Tuning a minibinder against a viral phosphoesterase

The target is a calcineurin-like phosphoesterase from a viral metagenome, possibly one domain of a larger protein. The site is a strand near its N-terminus, together with the surfaces on either side. Our binder is a 75-residue miniprotein. Every structure and binding outcome here comes from computation rather than experiment.

Target sequence: MEVAKWTAKYTNRNTEFHLHCLGDIHAGTKHCAEEKIKAKVKEIEKDPFAFWIGMGDYGEFITGNDPRWDIAVISDWVRPDDIAESQREWIVNLFRPIARKGIGLLEGNHEDAMRTHFKGDVQSHLCKDLGLPNLGYSCFVRLCFNRTKTDAQQFKCHFQHGSGSAITEGGKIQRLYRGLTAFDAHIYGMGHVHDVTSRNFPYLGLADNDEIKDLTRAAAITGCWVRTYSQGIRANYAEKKGYSPSRLGSPVFNIRPFYREITVEG

Starting binder: SPRRKRLRLKDQRTLVNLAEDGEPIEMTLYFVDASDWDLENMTPEERRQFDAQLDAVQPDDLTPEEIREEARAAQ

The predicted pose of the binder on its target:
């Protein structure tokens, strides 16, 4: 588990910051929605209020020895003689325009499998090439928003790649509740499940002036950029299992620090 | 004497963006070494000390040149 502190100095009371969660891209399969993730990267690049965290599973990183290997679904740009290197290079080129806006990169199951089973440390190489902190499997991030000497607002985030299977709506919601109750955080995010599920949780507190105040916590499953069903492409594991179509994309945590407002959309 | 638990700065990076009205937005990332701390098994007192040290994290000894270079690169 790693710790980071992110600080913004700004002037306008109405400023809204946009925290993006980018993961479960699975670059290297033809089922990857490459144009959609590229468009998202351009959106973040153009937005002066955007920052982001990598949620893991950036590449497919599946080799011929994996039961999920299927040469018919490998992207045309993957070099057969260096599957990991070609995918790593593609991911580096994808993120390079927004690297300076990144908090860091979490490690996903695919990156971990490369290190564990094939002694290839893709995660460390990605972090080195992009100049981003290696956040491991989970992290805390403290967000500090400083407008004036007397207006400073802090929020706590917990992010993890995630694990296990949660294909039911109830299971997904339960994981979000656990994330906000198990960790001292205003924002919780988990990937892995390949779904965009977000929830704003009302929270009442007692202010130091003895007034009841509304607080908001936000949590999300951070989505994916790989299709379950792709026209004219051989079925992947998800289609063969009959999974529901995934909604491609990722959530955005919108933070208005002066108002202490957090909302998640996605 | 017992070794004191400390948070240490591992890396720092500053980015300056311009809003549409030309107002600067300065963003700084601090990546900290928390290896002295058992993050899963802290007592309430250890938690308070950890939080106080994390609140006190500030730019390490950047030279005037490094500060100018960070600001220039962000423009």
């Amino acid at each position: 588990m790693e710790v980071a502190k992110w600080t913004a100095k700004y002037t306008n009371r109405n400023t809204e910051f946009h925290l993006h969660c980018l993961g479960d891209i699975h670059a290297g399969t033809k089922h990857c929605a490459e144009e959609k993730i590229k468009a998202k990267v351009k959106e973040i690049e153009k937005d002066p209020f955007a920052f982001w965290i990598g949620m893991g599973d950036y590449g497919e990183f599946i080799t011929g020895n994996d039961p999920r290997w299927d040469i018919a679904v490998i992207s045309d740009w993957v070099r057969p003689d260096d599957i990991a290197e070609s995918q790593r290079e593609w991911i580096v080129n994808l993120f390079r325009p927004i690297a300076r806006k990144g908090i860091g990169l979490l490690e996903g199951n695919h990156e971990d499998a490369m290190r564990t089973h094939f002694k290839g440390d893709v995660q460390s190489h990605l972090c080195k090439d992009l100049g981003l902190p290696n956040l491991g499997y989970s992290c805390f991030v403290r967000l500090c928003f400083n407008r004036t000497k007397t207006d400073a607002q802090q929020f706590k985030c917990h992010f993890q790649h995630g694990s296990g299977s949660a294909i039911t709506e109830g299971g997904k919601i339960q994981r979000l509740y656990r994330g906000l109750t198990a960790f001292d955080a205003h924002i919780y995010g988990m990937g892995h499940v390949h779904d965009v599920t977000s929830r704003n949780f009302p929270y009442l507190g007692l202010a130091d002036n003895d007034e009841i105040k509304d607080l908001t916590r936000a949590a999300a499953i951070t989505g994916c950029w790989v299709r379950t069903y792709s026209q004219g492409i051989r079925a992947n594991y998800a289609e063969k299992k009959g999974y529901s179509p995934s909604r491609l994309g990722s959530p955005v945590f919108n933070i208005r620090p002066f108002y202490r407002e957090i909302t998640v959309e996605g | 004497s017992p070794r004191r638990k400390r948070l240490r700065l591992k890396d720092q990076r500053t980015l300056v963006n311009l809003a549409e009205d030309g107002e600067p937005i300065e963003m700084t990332l601090y990546f900290v070494d928390a290896s002295d701390w058992d993050l899963e098994n802290m007592t309430p007192e250890e938690r308070r000390q950890f939080d106080a040290q994390l609140d006190a994290v500030q730019p390490d000894d950047l030279t005037p040149e490094e500060i100018r270079e960070e600001a220039r690169a962000a423009q």

The binder's second strand pairs with the target's strand, forming backbone hydrogen bonds from binder E26, T28, Y30 and V32 to target K9, T7, K5 and V3. The binder's first strand lies over target P48, F49, R100 and K101, and its first helix sits by target V3 and R142. Each variant is built on, and compared with, the best design so far, which we call the template.

We begin with Y30F, and we'd expect it to bind much more strongly than the starting design. Position 30, on the pairing strand, keeps its backbone bond and packing with target K5 and now touches T7. Binder T14 also gains a backbone hydrogen bond to target R100, and binder L39 reaches V3. A ring without a hydroxyl may sit more comfortably against the nonpolar parts of K5 and T7. F30 joins the template.

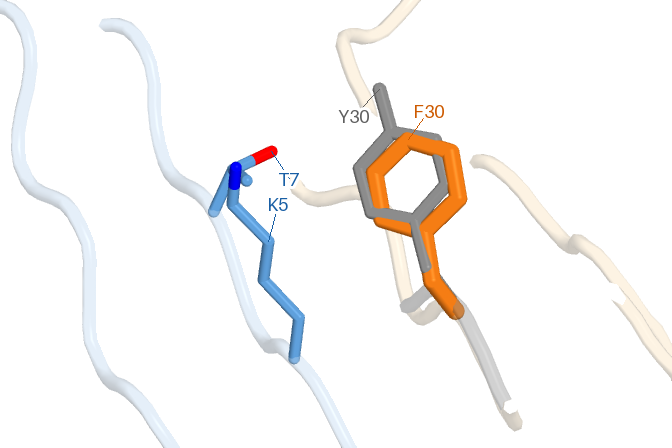
Y30F beside target K5 and T7, with the old side chain in gray, the new one in orange and target residues in blue. Only one of the repeated predictions is pictured each time, with dashes for its possible hydrogen bonds; some don't hold up in repeat predictions, and the text doesn't count them.

For E40M, F50D and L54I together, predicted binding is far worse. In the template, loop residue E40 grazes target M1, while in the first helix F50 rests on target V3 and L54 on K5 and R142. The variant yields no reliable pose, so there are no new contacts to read. Putting a charge against V3 could be costly, but the three substitutions can't be separated.

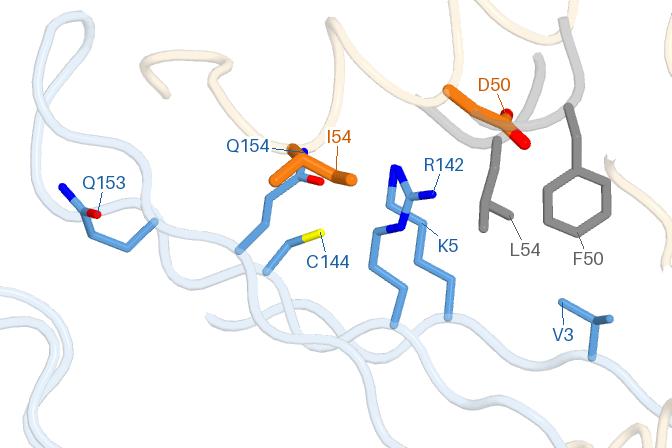
L54I and F50D, overlaid on the template's pose, near target V3, K5 and R142.

Next comes F50L alone, and the modelled result is a steep decline. Leucine makes no lasting contact with the target, and binder T14's bond to R100 disappears. Being hydrophobic is apparently not enough here: it may take phenylalanine's reach to cover target V3.

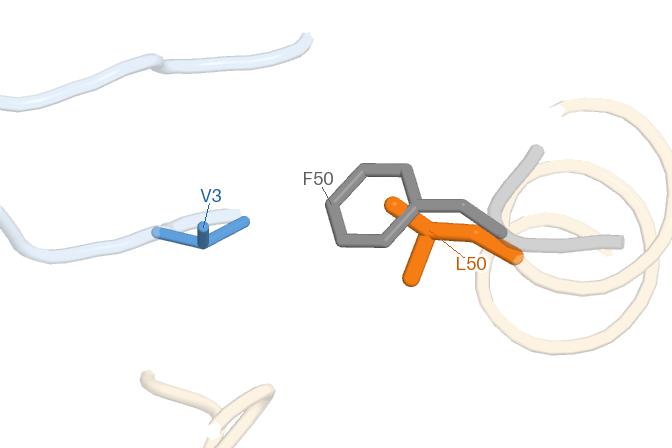
F50L near target V3.

Combining L15N, L18E and F31V gives what looks, in the model, like a much weaker binder. On the first strand, N15 hydrogen-bonds to target R100 but gives up leucine's packing on K101, while position 18 only brushes P48 either way. On the pairing strand, V31 keeps target P133 but loses E2 and L135. Binder N17 gains a bond to R100 as R13 and T14 lose their hold on it. Lost packing is a plausible cause, though no one substitution can be blamed.

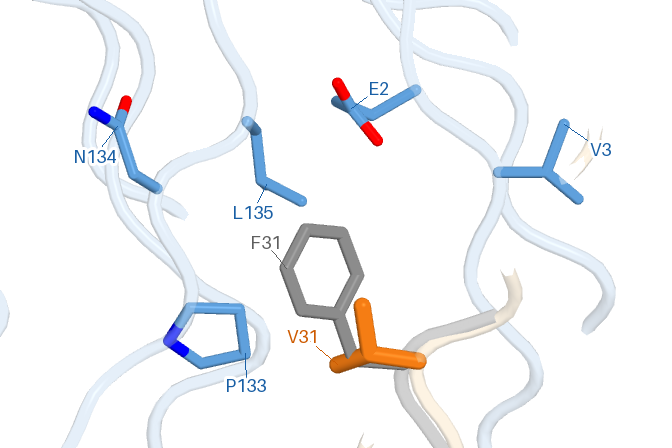
F31V with target E2, P133 and L135.

The variant with I25M, F31I and E70N is predicted to bind far more weakly than the template. M25, on the pairing strand, retains target F17 and F49 but drops P48. I31 trades E2 and L135 for A4, and position 70, in the second helix, loses its faint touch on R100. Binder R13 and T14 again let go of R100. New packing by binder M27 on A8 and F50 on F140 doesn't appear to compensate.

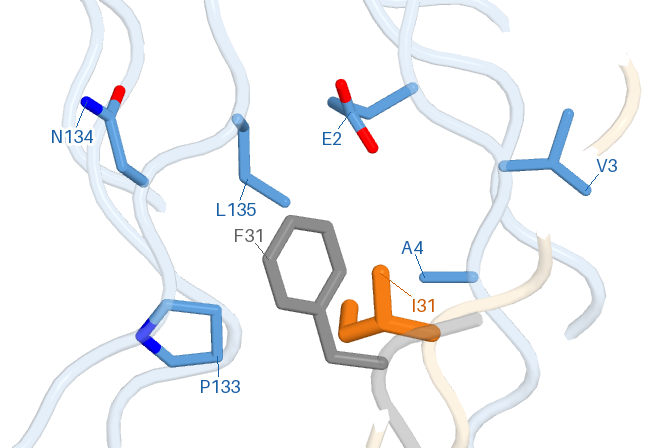
F31I among target E2, A4, P133 and L135.

With E26Y, the computed outlook is strongly negative. Tyrosine makes the same backbone bond and packing with target K9 that glutamate does, and the one loss is the distant bond from binder T14 to R100. The contacts don't explain so large a drop.

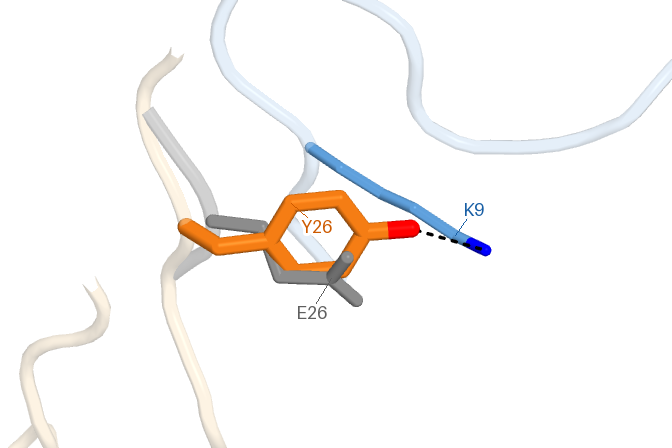
E26Y beside target K9.

For F31H, we'd expect binding on par with the template's. Histidine stays on target P133, loses L135, and replaces packing on E2 with a hydrogen bond. A flat ring with a polar edge seems a fair exchange on this partly charged surface. The template keeps F31.

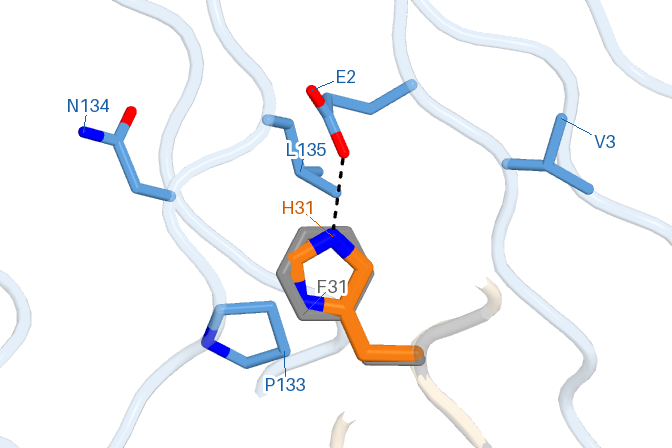
F31H with target E2, P133 and L135.

Predicted binding for V32A is worse than the template's. Alanine still pairs with target V3 and touches it, but presumably covers less of it. Farther away, binder M27 loses F49, and a backbone bond to R100 from binder A73 replaces the one from T14.

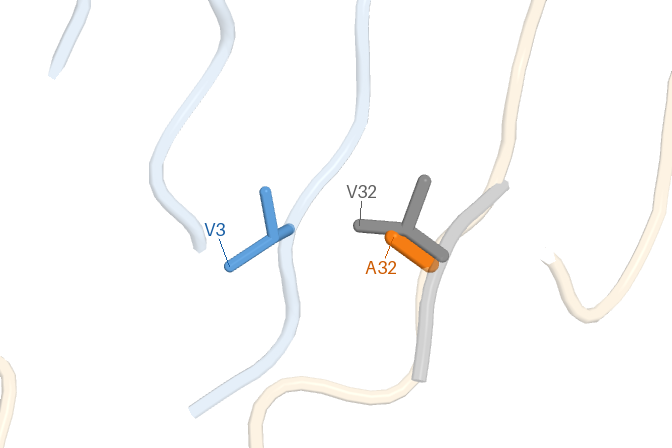
V32A beside target V3.

We then try E26M, and the modelled outcome is an improvement. The contacts with target K9 are unchanged. Elsewhere, binder D21 and E23 gain hydrogen bonds to target N12, while R13 loses its bond to R100 and N17 leaves P48. Flexible methionine may lie well along the lysine's hydrocarbon stem. Removing the charge can't be the whole explanation, since tyrosine does that too. M26 is carried forward.

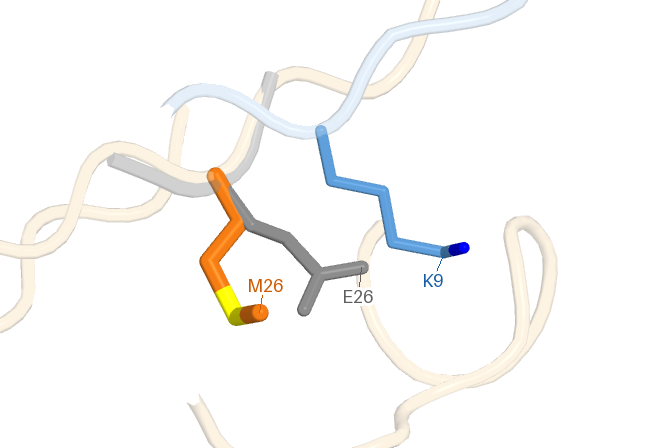
E26M beside target K9.

In the model, L62I looks no different as a binder. This loop position goes from skimming target K9 to making a backbone hydrogen bond with it, while binder P59 comes off T7. The two shifts may cancel, and L62 stays.

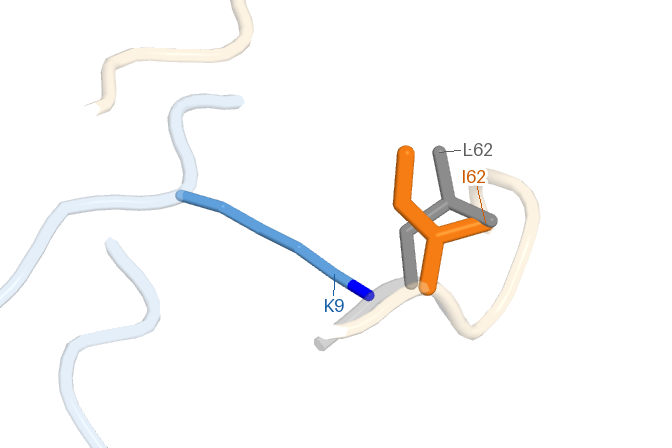
L62I near target K9.

The M27I variant is predicted to bind much more weakly. From the pairing strand, methionine reaches target W6, F17 and F49. Isoleucine keeps W6 and adds A8, but misses both phenylalanines. Nearby, binder D21, E23 and I25 lose contacts with N12, T11 and P48 respectively. A short, branched side chain probably can't span this aromatic patch.

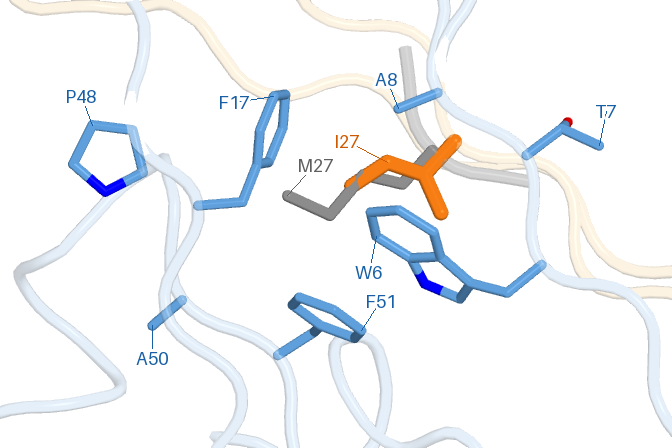
M27I with target W6, A8 and F17.

For L54G, the computed outlook is sharply negative. The backbone bond to target K5 survives, but the packing on K5 and R142 goes with the side chain, and binder D55 loses its salt bridge to R142. Leucine likely braces these long, charged residues, and glycine may also loosen the helix.

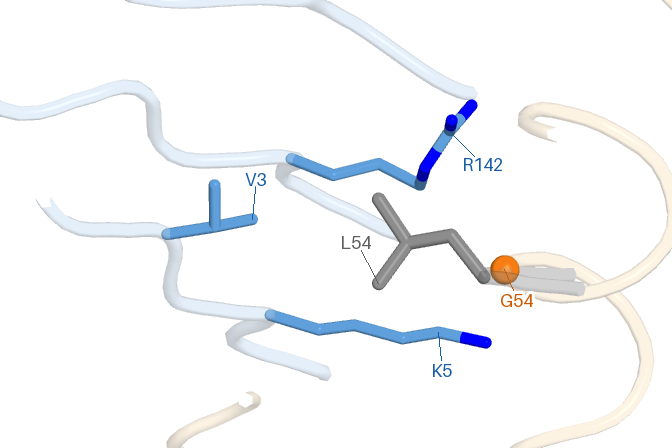
L54G near target V3, K5 and R142.

For F31I on its own, we'd expect weaker binding than the template's. Isoleucine holds target P133 but exchanges E2 for A4. Phenylalanine and histidine both reach E2, which suggests that a flat ring fits here better than a branched side chain.

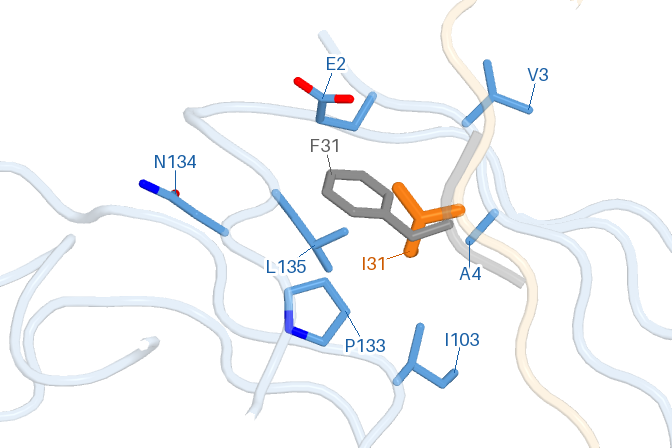
F31I with target E2, A4 and P133.

With R13Q, N17L and M27F together, predicted binding is about equal to the template's. On the first strand, Q13 keeps the bond to target G131's backbone but loses the one to G102, while L17 settles onto P48, as does binder A19. F27 holds W6 and F17 and swaps F49 for A8, and binder D21 loses N12. Unlike isoleucine, phenylalanine still reaches F17, which may be why it seems tolerated, though gains could be masking losses. None of the three is kept.

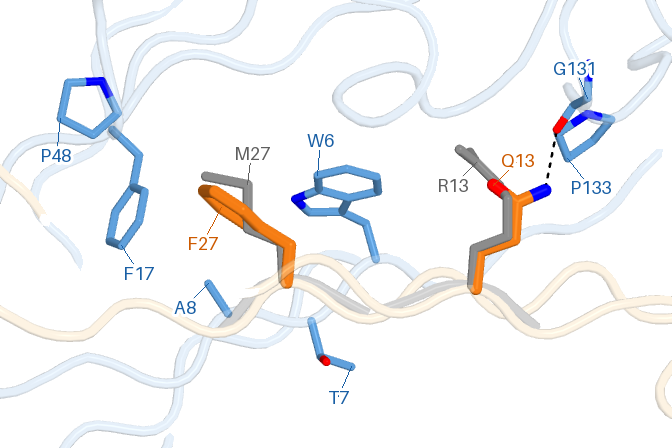
M27F and R13Q with target W6, A8, F17 and G131.

F30Y restores the starting residue, and the modelled result is a decline. Tyrosine touches both target K5 and T7, just as phenylalanine does, although binder P59 loses T7. So the ring's contact with T7 doesn't by itself explain the preference for phenylalanine. The hydroxyl may be awkward to accommodate or may disturb neighboring packing.

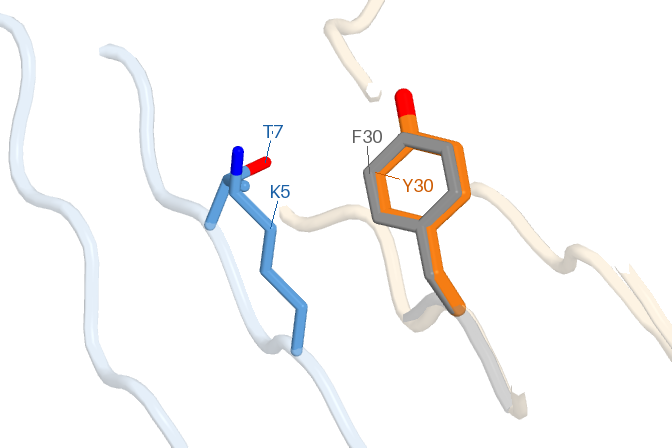
F30Y beside target K5 and T7.

The variant with L29F, V32L and D51Y appears in the model to be a stronger binder. On the pairing strand, F29 keeps target W6 and I103 and trades P133 for K101 and G102, while L32 preserves valine's contacts with V3. In the first helix, Y51 gives up a salt bridge with R142 to pack on F140, R142 and K156. Binder N17, E23 and E40 gain packing on P48, T15 and F183, while K10, R13 and D55 lose polar links to E2, G131 and Q154. Broader packing plausibly outweighs those losses, but no single substitution can take the credit. All three are kept.

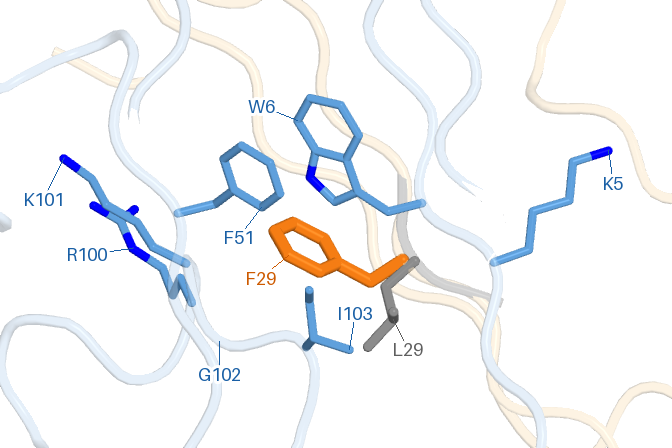
L29F among target W6, K101, G102 and I103.

That variant is the best overall. It carries E26M, L29F, Y30F, V32L and D51Y, has a confidently modelled interface, and is predicted to bind far better than the starting design.

Final binder: SPRRKRLRLKDQRTLVNLAEDGEPIMMTFFFLDASDWDLENMTPEERRQFYAQLDAVQPDDLTPEEIREEARAAQ

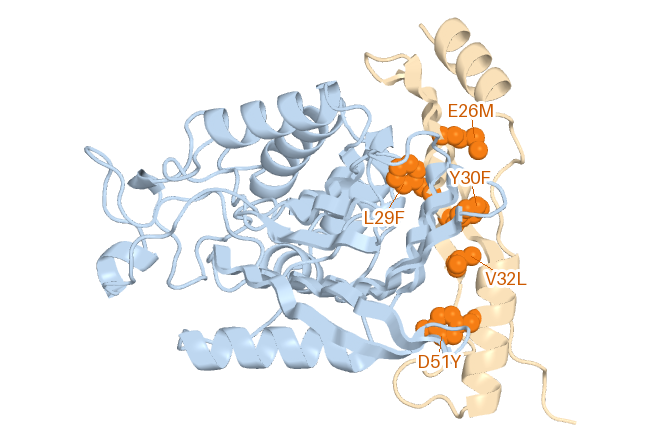
The final complex, with the target in pale blue, the binder in pale orange and side chains that differ from the start as orange spheres.

For this target, the predictions favor a strand paired with target V3 through K9 and lined with well-fitted, mostly nonpolar side chains. Along that binder strand, they prefer methionine at 26 against K9, a side chain at 27 long enough to reach W6 and F17, phenylalanine at 30 over K5 and T7, a flat ring at 31 by E2 and P133, and something larger than alanine at 32 against V3. In the first helix, they favor keeping F50 on target V3 and L54 on K5 and R142. Aromatic residues at 29 and 51 look promising, though they are supported only in combination with L32.

The predictions argue against tyrosine at 26 or 30, isoleucine at 27 or 31, and smaller side chains at 32, 50 or 54. Even where the target presents lysine or arginine, they often favor a binder residue that packs against the long side chain over one that matches its charge.